The surface that the nanobody covered on SixA, a phosphohistidine phosphatase from Flavobacteriaceae, comprised helices and neighbouring loops in the C-terminal half of the sequence shown. All structures and binding outcomes reported here were computed, and none was measured.

Target sequence: MKTNKTIQFFRHAKSSWKHNLPDHDRPLKQRGINDIKLMSNYLKTNFLIPDLILSSTANRAKTTAQLFIGNLQLTEVSFCLKKELYDFSGESVLNQIKNCDNSVNVLAIFGHNFAITELSNILGDKYIENVTTSGFVQIEFEQNCWQKVKNGKTQKIVFPKLLK

Starting nanobody: EVQLVESGGGQVETGGSLRLSCQASGSIKGIRTMAWFRQRPGKEREFVATIRSDGGFTTYGSSVKGRFTISRDNAKSTVYLQMNSLKPEDTAVYYCYALIGIEFSWGQGTQVTVSS

Structure prediction before any mutation:
């Protein structure tokens, strides 16, 4: 009954450059919004409810998280924006994972590539060439402490293109 | 820890080309991911390009896609960034990055300045 740790990685949905905005503020494209709905419909049938949802502060990640939260009926789950998740390399994201409170057993993170792809490969046991926009990866660990998570078992890899 | 040293930066006119190199202190054959990041004046460090150990998978930031090409030469322990059609907005310090196991390594950076 021990307290396996599970991470749920979400890469933000497809975003637009058409609005002449800073990268941090770019909004989603309609295709991105459609992909979130497709992913949500697929995930809702067997979705492990997270104890905590963290998102990058970037508009595209935050909006992706908000849409998934609504579609998966997660509005009662704690949701926090973290500047440290606006990270493309994975270093800051990994620090956030390792510093997560151990009372959290299922942690969802909305972030960016290549952080999401690299961490999925570092932490899980299945090779992933690229986590696409709106992609989802779930990895379970045998460790009961976030600071020690390693050698996890990749339970789910779901991309919008696999559902079309 | 692998040491990374960037070179090839310099000053170039708009529309010009530069090729950056990142020399690693040891073999990069086992290094899963090598990448380039850049920091433009007054901005945070941003992603430019990444390449996997087999050389087959590459990805680019949207602002450089189609203009920049990343490649690696494992025999020379070197990663390259070919930068074409340079714009003033490409002016930045360019950093080489490597992911080795669970450790993240950064180079000291090389300056690229693109004049109007």
């Amino acid at each position: 009954m021990k307290t396996n740790k599970t991470i749920q990685f979400f890469r933000h949905a497809k975003s637009s450059w058409k609005h002449n905005l800073p990268d941090h503020d770019r909004p989603l494209k309609q295709r991105g919004i459609n992909d979130i709905k497709l992913m949500s419909n697929y995930l809702k049938t067997n979705f492990l409810i997270p104890d905590l949802i963290l998102s990058s502060t970037a508009n595209r990640a935050k909006t992706t998280a908000q849409l998934f939260i609504g579609n998966l009926q997660l509005t009662e789950v704690s949701f926090c924006l973290k500047k440290e998740l606006y990270d493309f390399s994975g270093e800051s994201v990994l620090n956030q994972i390792k510093n997560c409170d151990n009372s959290v057993n299922v942690l969802a993170i909305f972030g960016h590539n290549f952080a999401i792809t690299e961490l999925s490969n570092i932490l899980g046991d299945k090779y992933i060439e690229n986590v696409t926009t709106s992609g989802f990866v779930q990895i379970e660990f045998e460790q009961n402490c976030w600071q020690k998570v390693k050698n996890g078992k990749t339970q789910k890899i779901v991309f919008p293109k696999l559902l079309k | 820890e692998v040491q990374l040293v960037e070179s090839g930066g310099g000053q170039v006119e708009t529309g010009g080309s530069l090729r950056l190199s990142c020399q690693a202190s040891g073999s990069i054959k086992g290094i899963r991911t090598m990448a380039w990041f850049r920091q433009r004046p007054g901005k945070e460090r941003e992603f430019v390009a990444t390449i996997r150990s087999d050389g087959g998978f590459t990805t680019y930031g949207s602002s450089v896609k189609g203009r920049f090409t990343i490649s690696r030469d494992n025999a020379k322990s070197t990663v390259y960034l070919q930068m074409n059609s340079l714009k003033p907005e490409d002016t930045a310090v360019y950093y080489c990055y490597a992911l080795i196991g669970i450790e993240f390594s950064w180079g000291q950076g090389t300056q690229v300045t693109v004049s109007s």

Residues were numbered sequentially along each chain, without an antibody numbering scheme. Each mutant was made from, and compared with, the best design so far, called the template. The first template, the starting nanobody, could not be placed reliably on the target.

## Mutant 1

F104L, in CDR3, was predicted to diminish binding. Neither mutant nor template had a dependable pose, so contacts could not explain the cost of replacing the ring with a smaller aliphatic group.

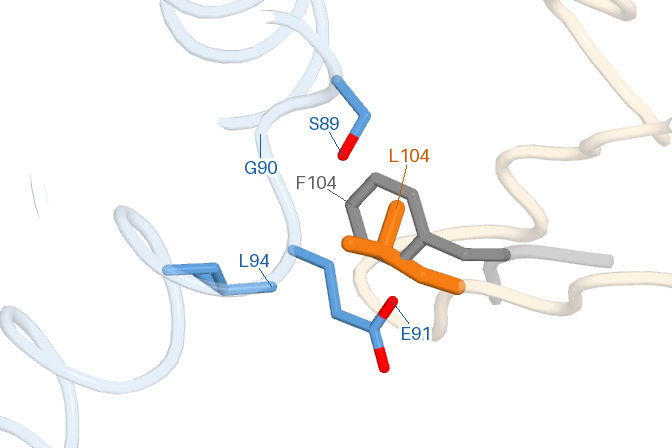
F104L near target Ser89, Gly90, Glu91 and Leu94, with the old side chain gray, the new one orange and target residues blue. Throughout, dashed lines are the polar contacts of just the one model drawn; the description keeps to bonds found in a majority of the models.

## Mutant 2

F104H was also predicted to diminish binding. Histidine kept a ring but made it polar, and the pose remained too uncertain to interpret.

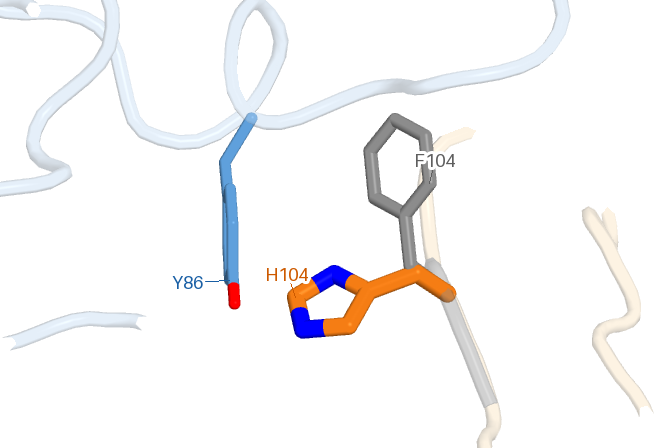
F104H near target Tyr86, with the old binder laid onto the new pose.

## Mutant 3

K29N/F57H left predicted binding about the same. Removing a charge from CDR1 and making a CDR2 ring more polar did not settle the pose, and the starting template was retained.

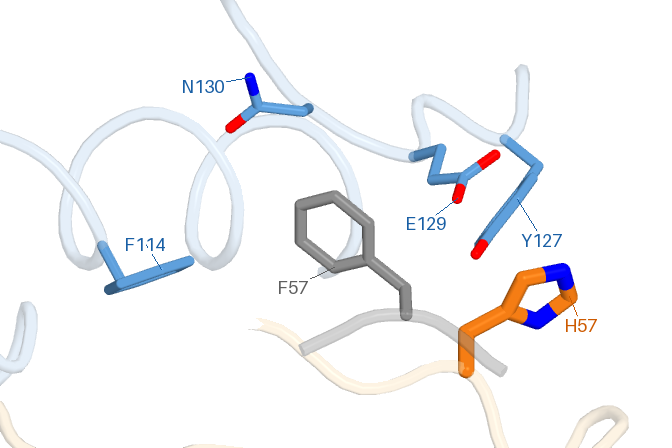
F57H near target Phe114, Tyr127, Glu129 and Asn130.

## Mutant 4

G101D/I102L, in CDR3, was predicted to boost binding greatly and became the template. The nanobody now adopted a defined pose, with its Leu102 nestled against target Leu94, Ile122, Leu123 and Lys150. Those aliphatic residues and the lysine's hydrocarbon stem offered a plausible seat for leucine. Binder Asp101 made no consistent contact, but may have shaped the loop; neither change was tested alone.

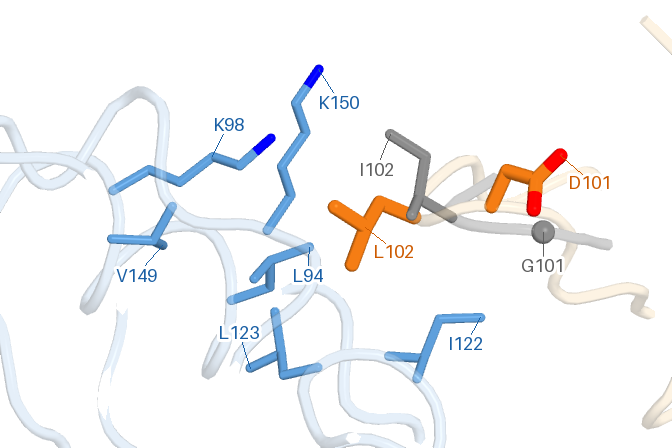
G101D/I102L near target Leu94, Ile122, Leu123 and Lys150.

## Mutant 5

For R32K/I100T, the model predicted diminished binding. In CDR1, Arg32 had grazed target Asn121 and Tyr127, whereas the shorter lysine made no lasting contact. CDR3 position 100 engaged the target with neither side chain. The loss of arginine's reach may have mattered, although an indirect effect of threonine was also possible.

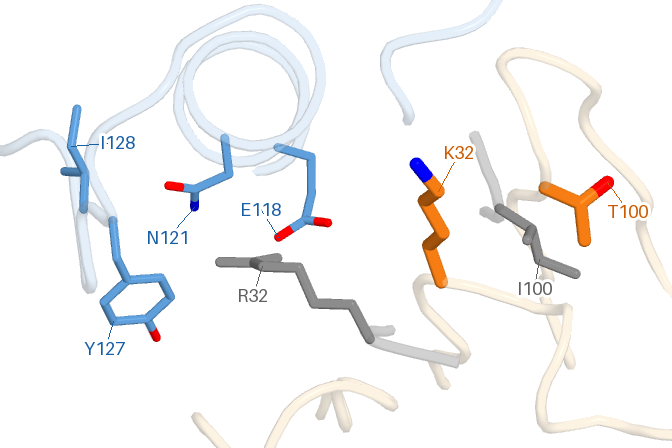
R32K/I100T near target Glu118, Asn121 and Tyr127.

## Mutant 6

L102A was predicted to diminish binding sharply. Leucine had rested against target Leu94, Ile122, Leu123 and Lys150, and with only a methyl group in its place the pose became unreliable. This single change suggested that filling the hydrophobic patch anchored CDR3.

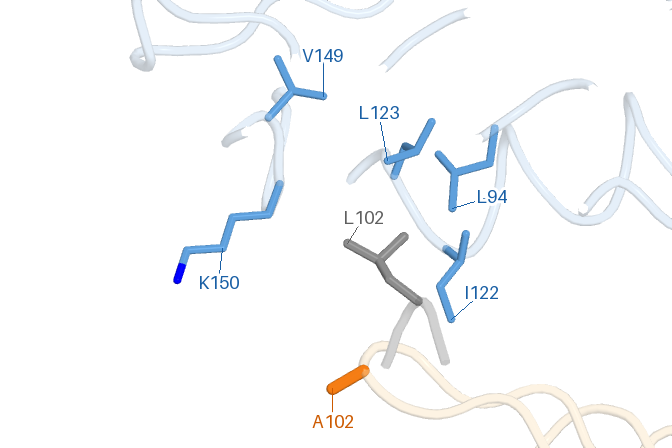
L102A near target Leu94, Ile122, Leu123 and Lys150, with the mutant laid onto the earlier design's pose.

## Mutant 7

I100V/F104L produced a large drop in predicted binding. Binder Phe104 had lain across target Gly90, Glu91 and Leu94, where the absence of a glycine side chain could leave room for a ring. The mutant had no dependable pose. Since binder Ile100 had lacked steady contacts, position 104 was the likelier cause.

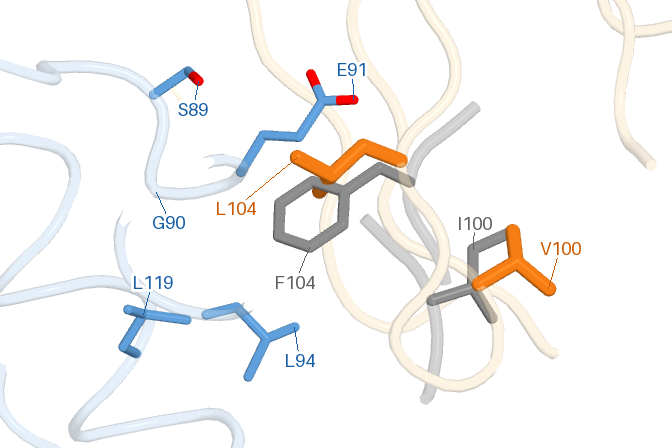
I100V/F104L near target Gly90, Glu91 and Leu94.

## Mutant 8

With R52N/Y97F, predicted binding was essentially unchanged, and the template stayed. CDR2 Arg52 had formed a salt bridge with target Glu118, whereas asparagine only brushed Tyr127. In CDR3, Phe97 lacked the tyrosine's hydrogen bond to the target Ser89 backbone but lay against Ser89 and still met Phe114.

Binder Ala35, Phe57 and Ser62 gained contacts with target Phe114, Asn130 and Trp17, respectively. Either the two polar interactions were dispensable or these gains offset their loss.

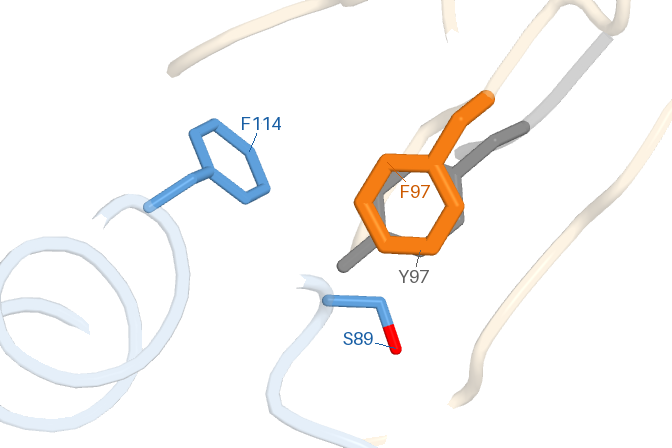
Y97F near target Ser89 and Phe114.

## Mutant 9

Y97F/L99K was predicted to diminish binding severely, and the pose became uncertain. Binder Tyr97 had engaged target Ser89 and Phe114, while CDR3 Leu99 had lightly touched Glu118 and Ile122. Because Y97F had been tolerated in mutant 8, the lysine was the stronger suspect. Its length and charge may have fitted poorly beside Ile122, despite the nearby glutamate.

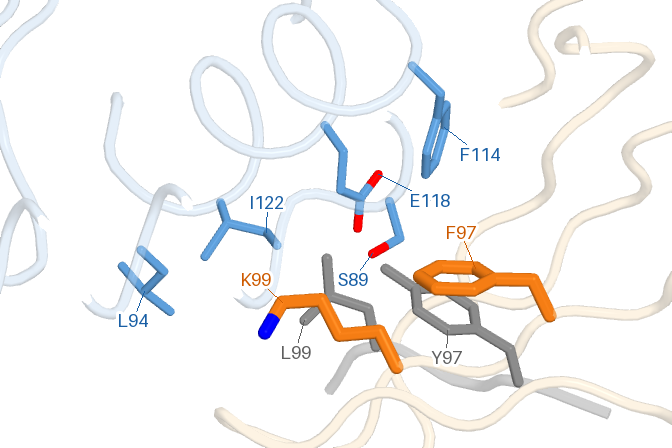
Y97F/L99K near target Ser89, Phe114, Glu118 and Ile122.

## Mutant 10

Predicted binding fell steeply with R52D/L99H, and no reliable pose remained. Aspartate replaced the salt-bridge partner of target Glu118 with a like charge, while histidine put a polar ring where leucine had skimmed Ile122. Charge repulsion, a poor fit of the ring, or both could have been responsible.

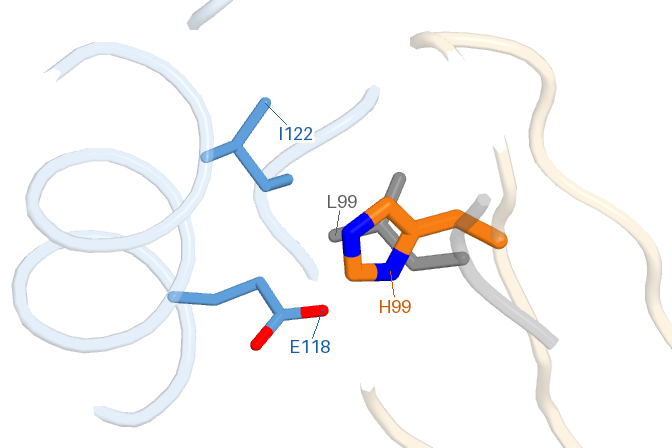
L99H near target Glu118 and Ile122.

## Mutant 11

Y97L/L99M/F104A was predicted to diminish binding greatly. It removed the binder rings that had met target Ser89 and Phe114 on one side and Gly90, Glu91 and Leu94 on the other, and lengthened the side chain beside Ile122. The model could no longer place the nanobody with confidence, and the loss could not be assigned to one change.

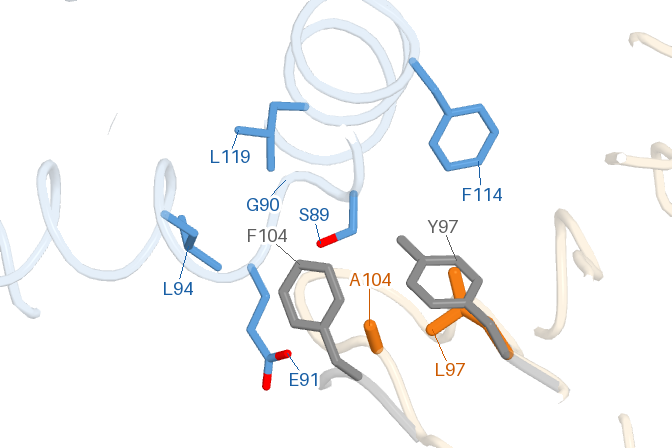
Y97L/F104A near target Ser89, Glu91, Leu94 and Phe114, with the mutant laid onto the earlier design's pose.

## Mutant 12

E103V was predicted to boost binding and was carried forward into the template. Neither side chain at this CDR3 position made steady contact, although binder framework Glu44 newly met target Tyr86. Local contacts did not explain the gain. Valine may have stiffened the loop, or losing a negative charge may have helped near target Glu91 and Glu118.

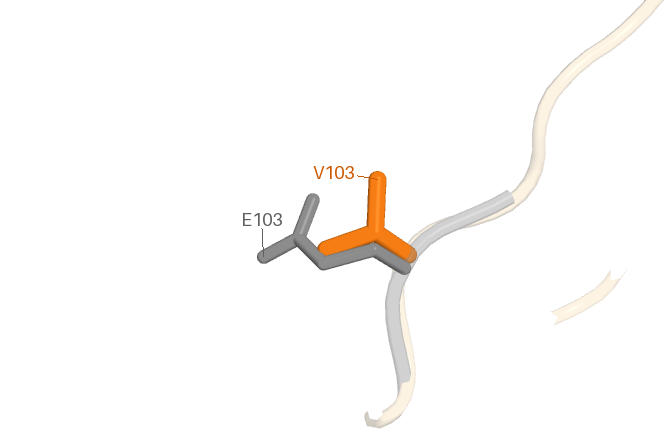
E103V, with no target residue close enough to be drawn.

## Mutant 13

F104K was predicted to diminish binding markedly. The ring against target Gly90, Glu91 and Leu94 gave way to a flexible, charged chain, and the pose lost definition. Any attraction to Glu91 apparently failed to compensate for the lost nonpolar packing.

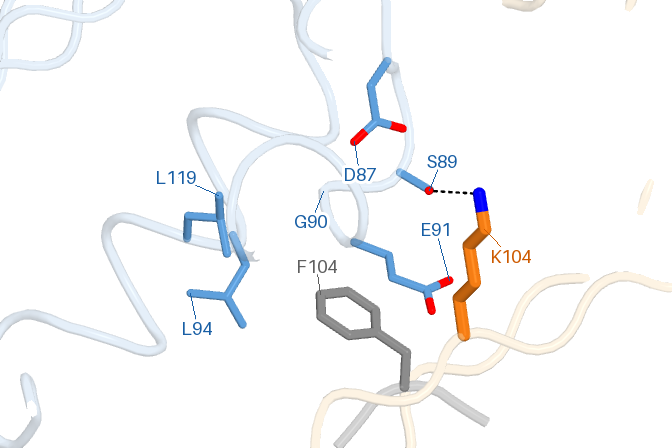
F104K near target Gly90, Glu91 and Leu94.

## Mutant 14

On this template, F104L caused a large decline in predicted binding. The phenylalanine's contacts with target Gly90, Glu91 and Leu94 were replaced by an uncertain pose. Leucine had now fared poorly in three backgrounds, suggesting that hydrophobicity alone was insufficient at this position.

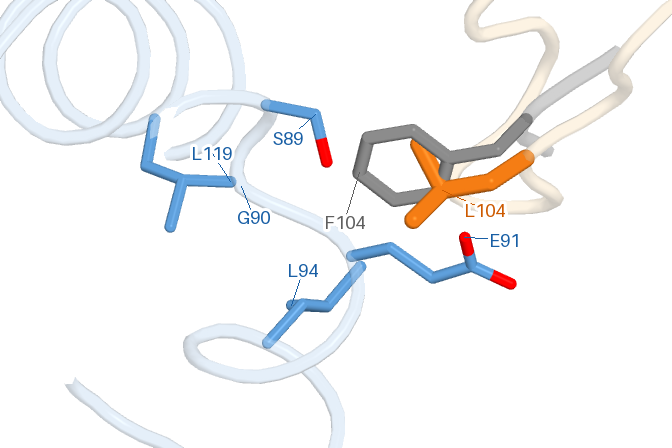
F104L near target Ser89, Gly90, Glu91 and Leu94.

## Mutant 15

F57H/L99V/F104I was predicted to boost binding and became the template. Binder His57 met target Tyr127, where phenylalanine had met Glu129. Val99 preserved the contact with Ile122, and Ile104 kept only Glu91 from the ring's former partners.

Elsewhere, binder Arg52 gained packing against target Asn121 and Tyr127, as did Leu102 against Lys150. Binder Arg32, Thr33 and Phe37 lost packing against Asn121, Phe114 and Phe88, respectively. Valine and isoleucine, unlike leucine, branch next to the backbone and may together have reseated CDR3, but no change was isolated.

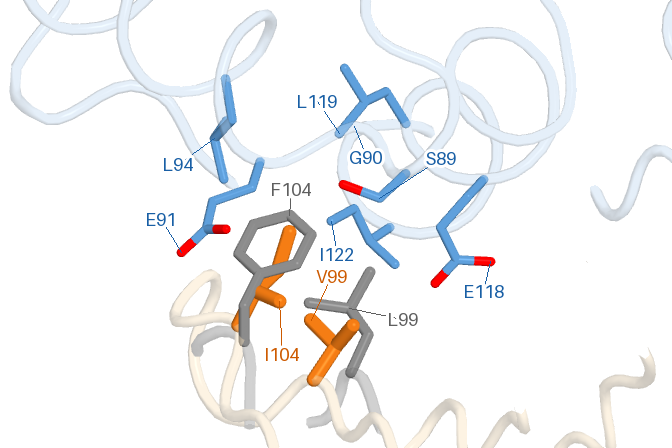
L99V/F104I near target Glu91, Leu94, Glu118 and Ile122.

## Mutant 16

G56N/I104F was predicted to diminish binding. The restored ring regained target Gly90 and Leu94 alongside Glu91, and binder Phe37 again met Phe88. However, binder Arg52 lost its contact with Asn121, and Val99 lost Ile122. CDR2 position 56 made no steady contact before or after. The ring may have shifted the nanobody, or replacing glycine may have strained CDR2.

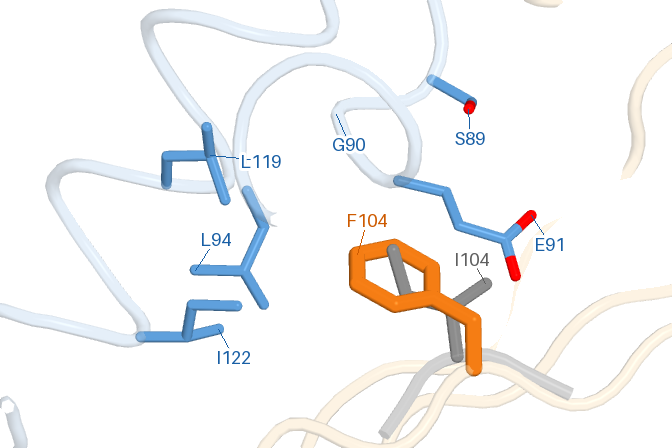
I104F near target Gly90, Glu91, Leu94 and Ile122.

## Final design and target preferences

Mutant 15 was the best design overall, carrying F57H/L99V/G101D/I102L/E103V/F104I. It was predicted to bind far better than the start, although its modelled interface was only moderately confident.

Final nanobody: EVQLVESGGGQVETGGSLRLSCQASGSIKGIRTMAWFRQRPGKEREFVATIRSDGGHTTYGSSVKGRFTISRDNAKSTVYLQMNSLKPEDTAVYYCYAVIDLVISWGQGTQVTVSS

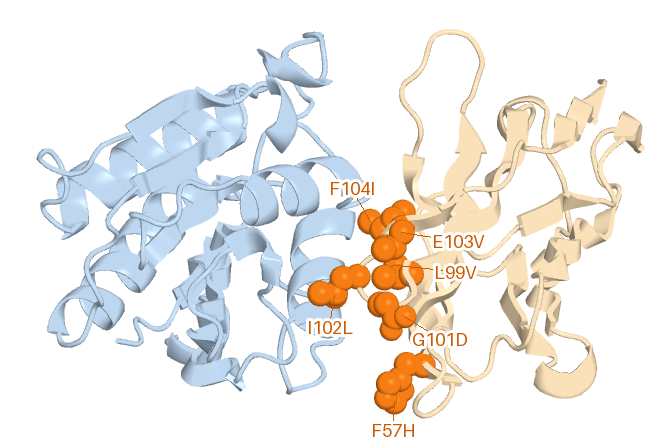
The final complex, with the target pale blue, the binder pale orange and side chains that differ from the start as orange spheres.

The predictions most clearly favored a substantial aliphatic side chain at binder position 102, with leucine against target Ile122, Leu123 and Lys150. They also favored a compact nonpolar residue at 99, beside Ile122, and an uncharged valine at 103. At 104, near target Glu91, phenylalanine served in earlier templates and isoleucine alongside Val99 and His57.

Target Phe114 was covered by binder Phe37, Phe47, Thr50 and Tyr97, consistent with a preference for a largely aromatic face. Polar groups completed the modelled interface: binder Tyr97 hydrogen-bonded to the Ser89 backbone, Trp106 to Glu91, Thr33 to Glu118, and Arg32 to the backbone of Asn121 and Ile122. Binder Arg52 and His57 lay against Tyr127. Several of these positions were never varied, so their importance was only inferred.

The predictions argued against alanine at 102 and against leucine, histidine or lysine at 104. More tentatively, because they appeared only in combinations, they disfavored lysine at 32, aspartate at 52, loss of the ring at 97, and long or polar side chains at 99.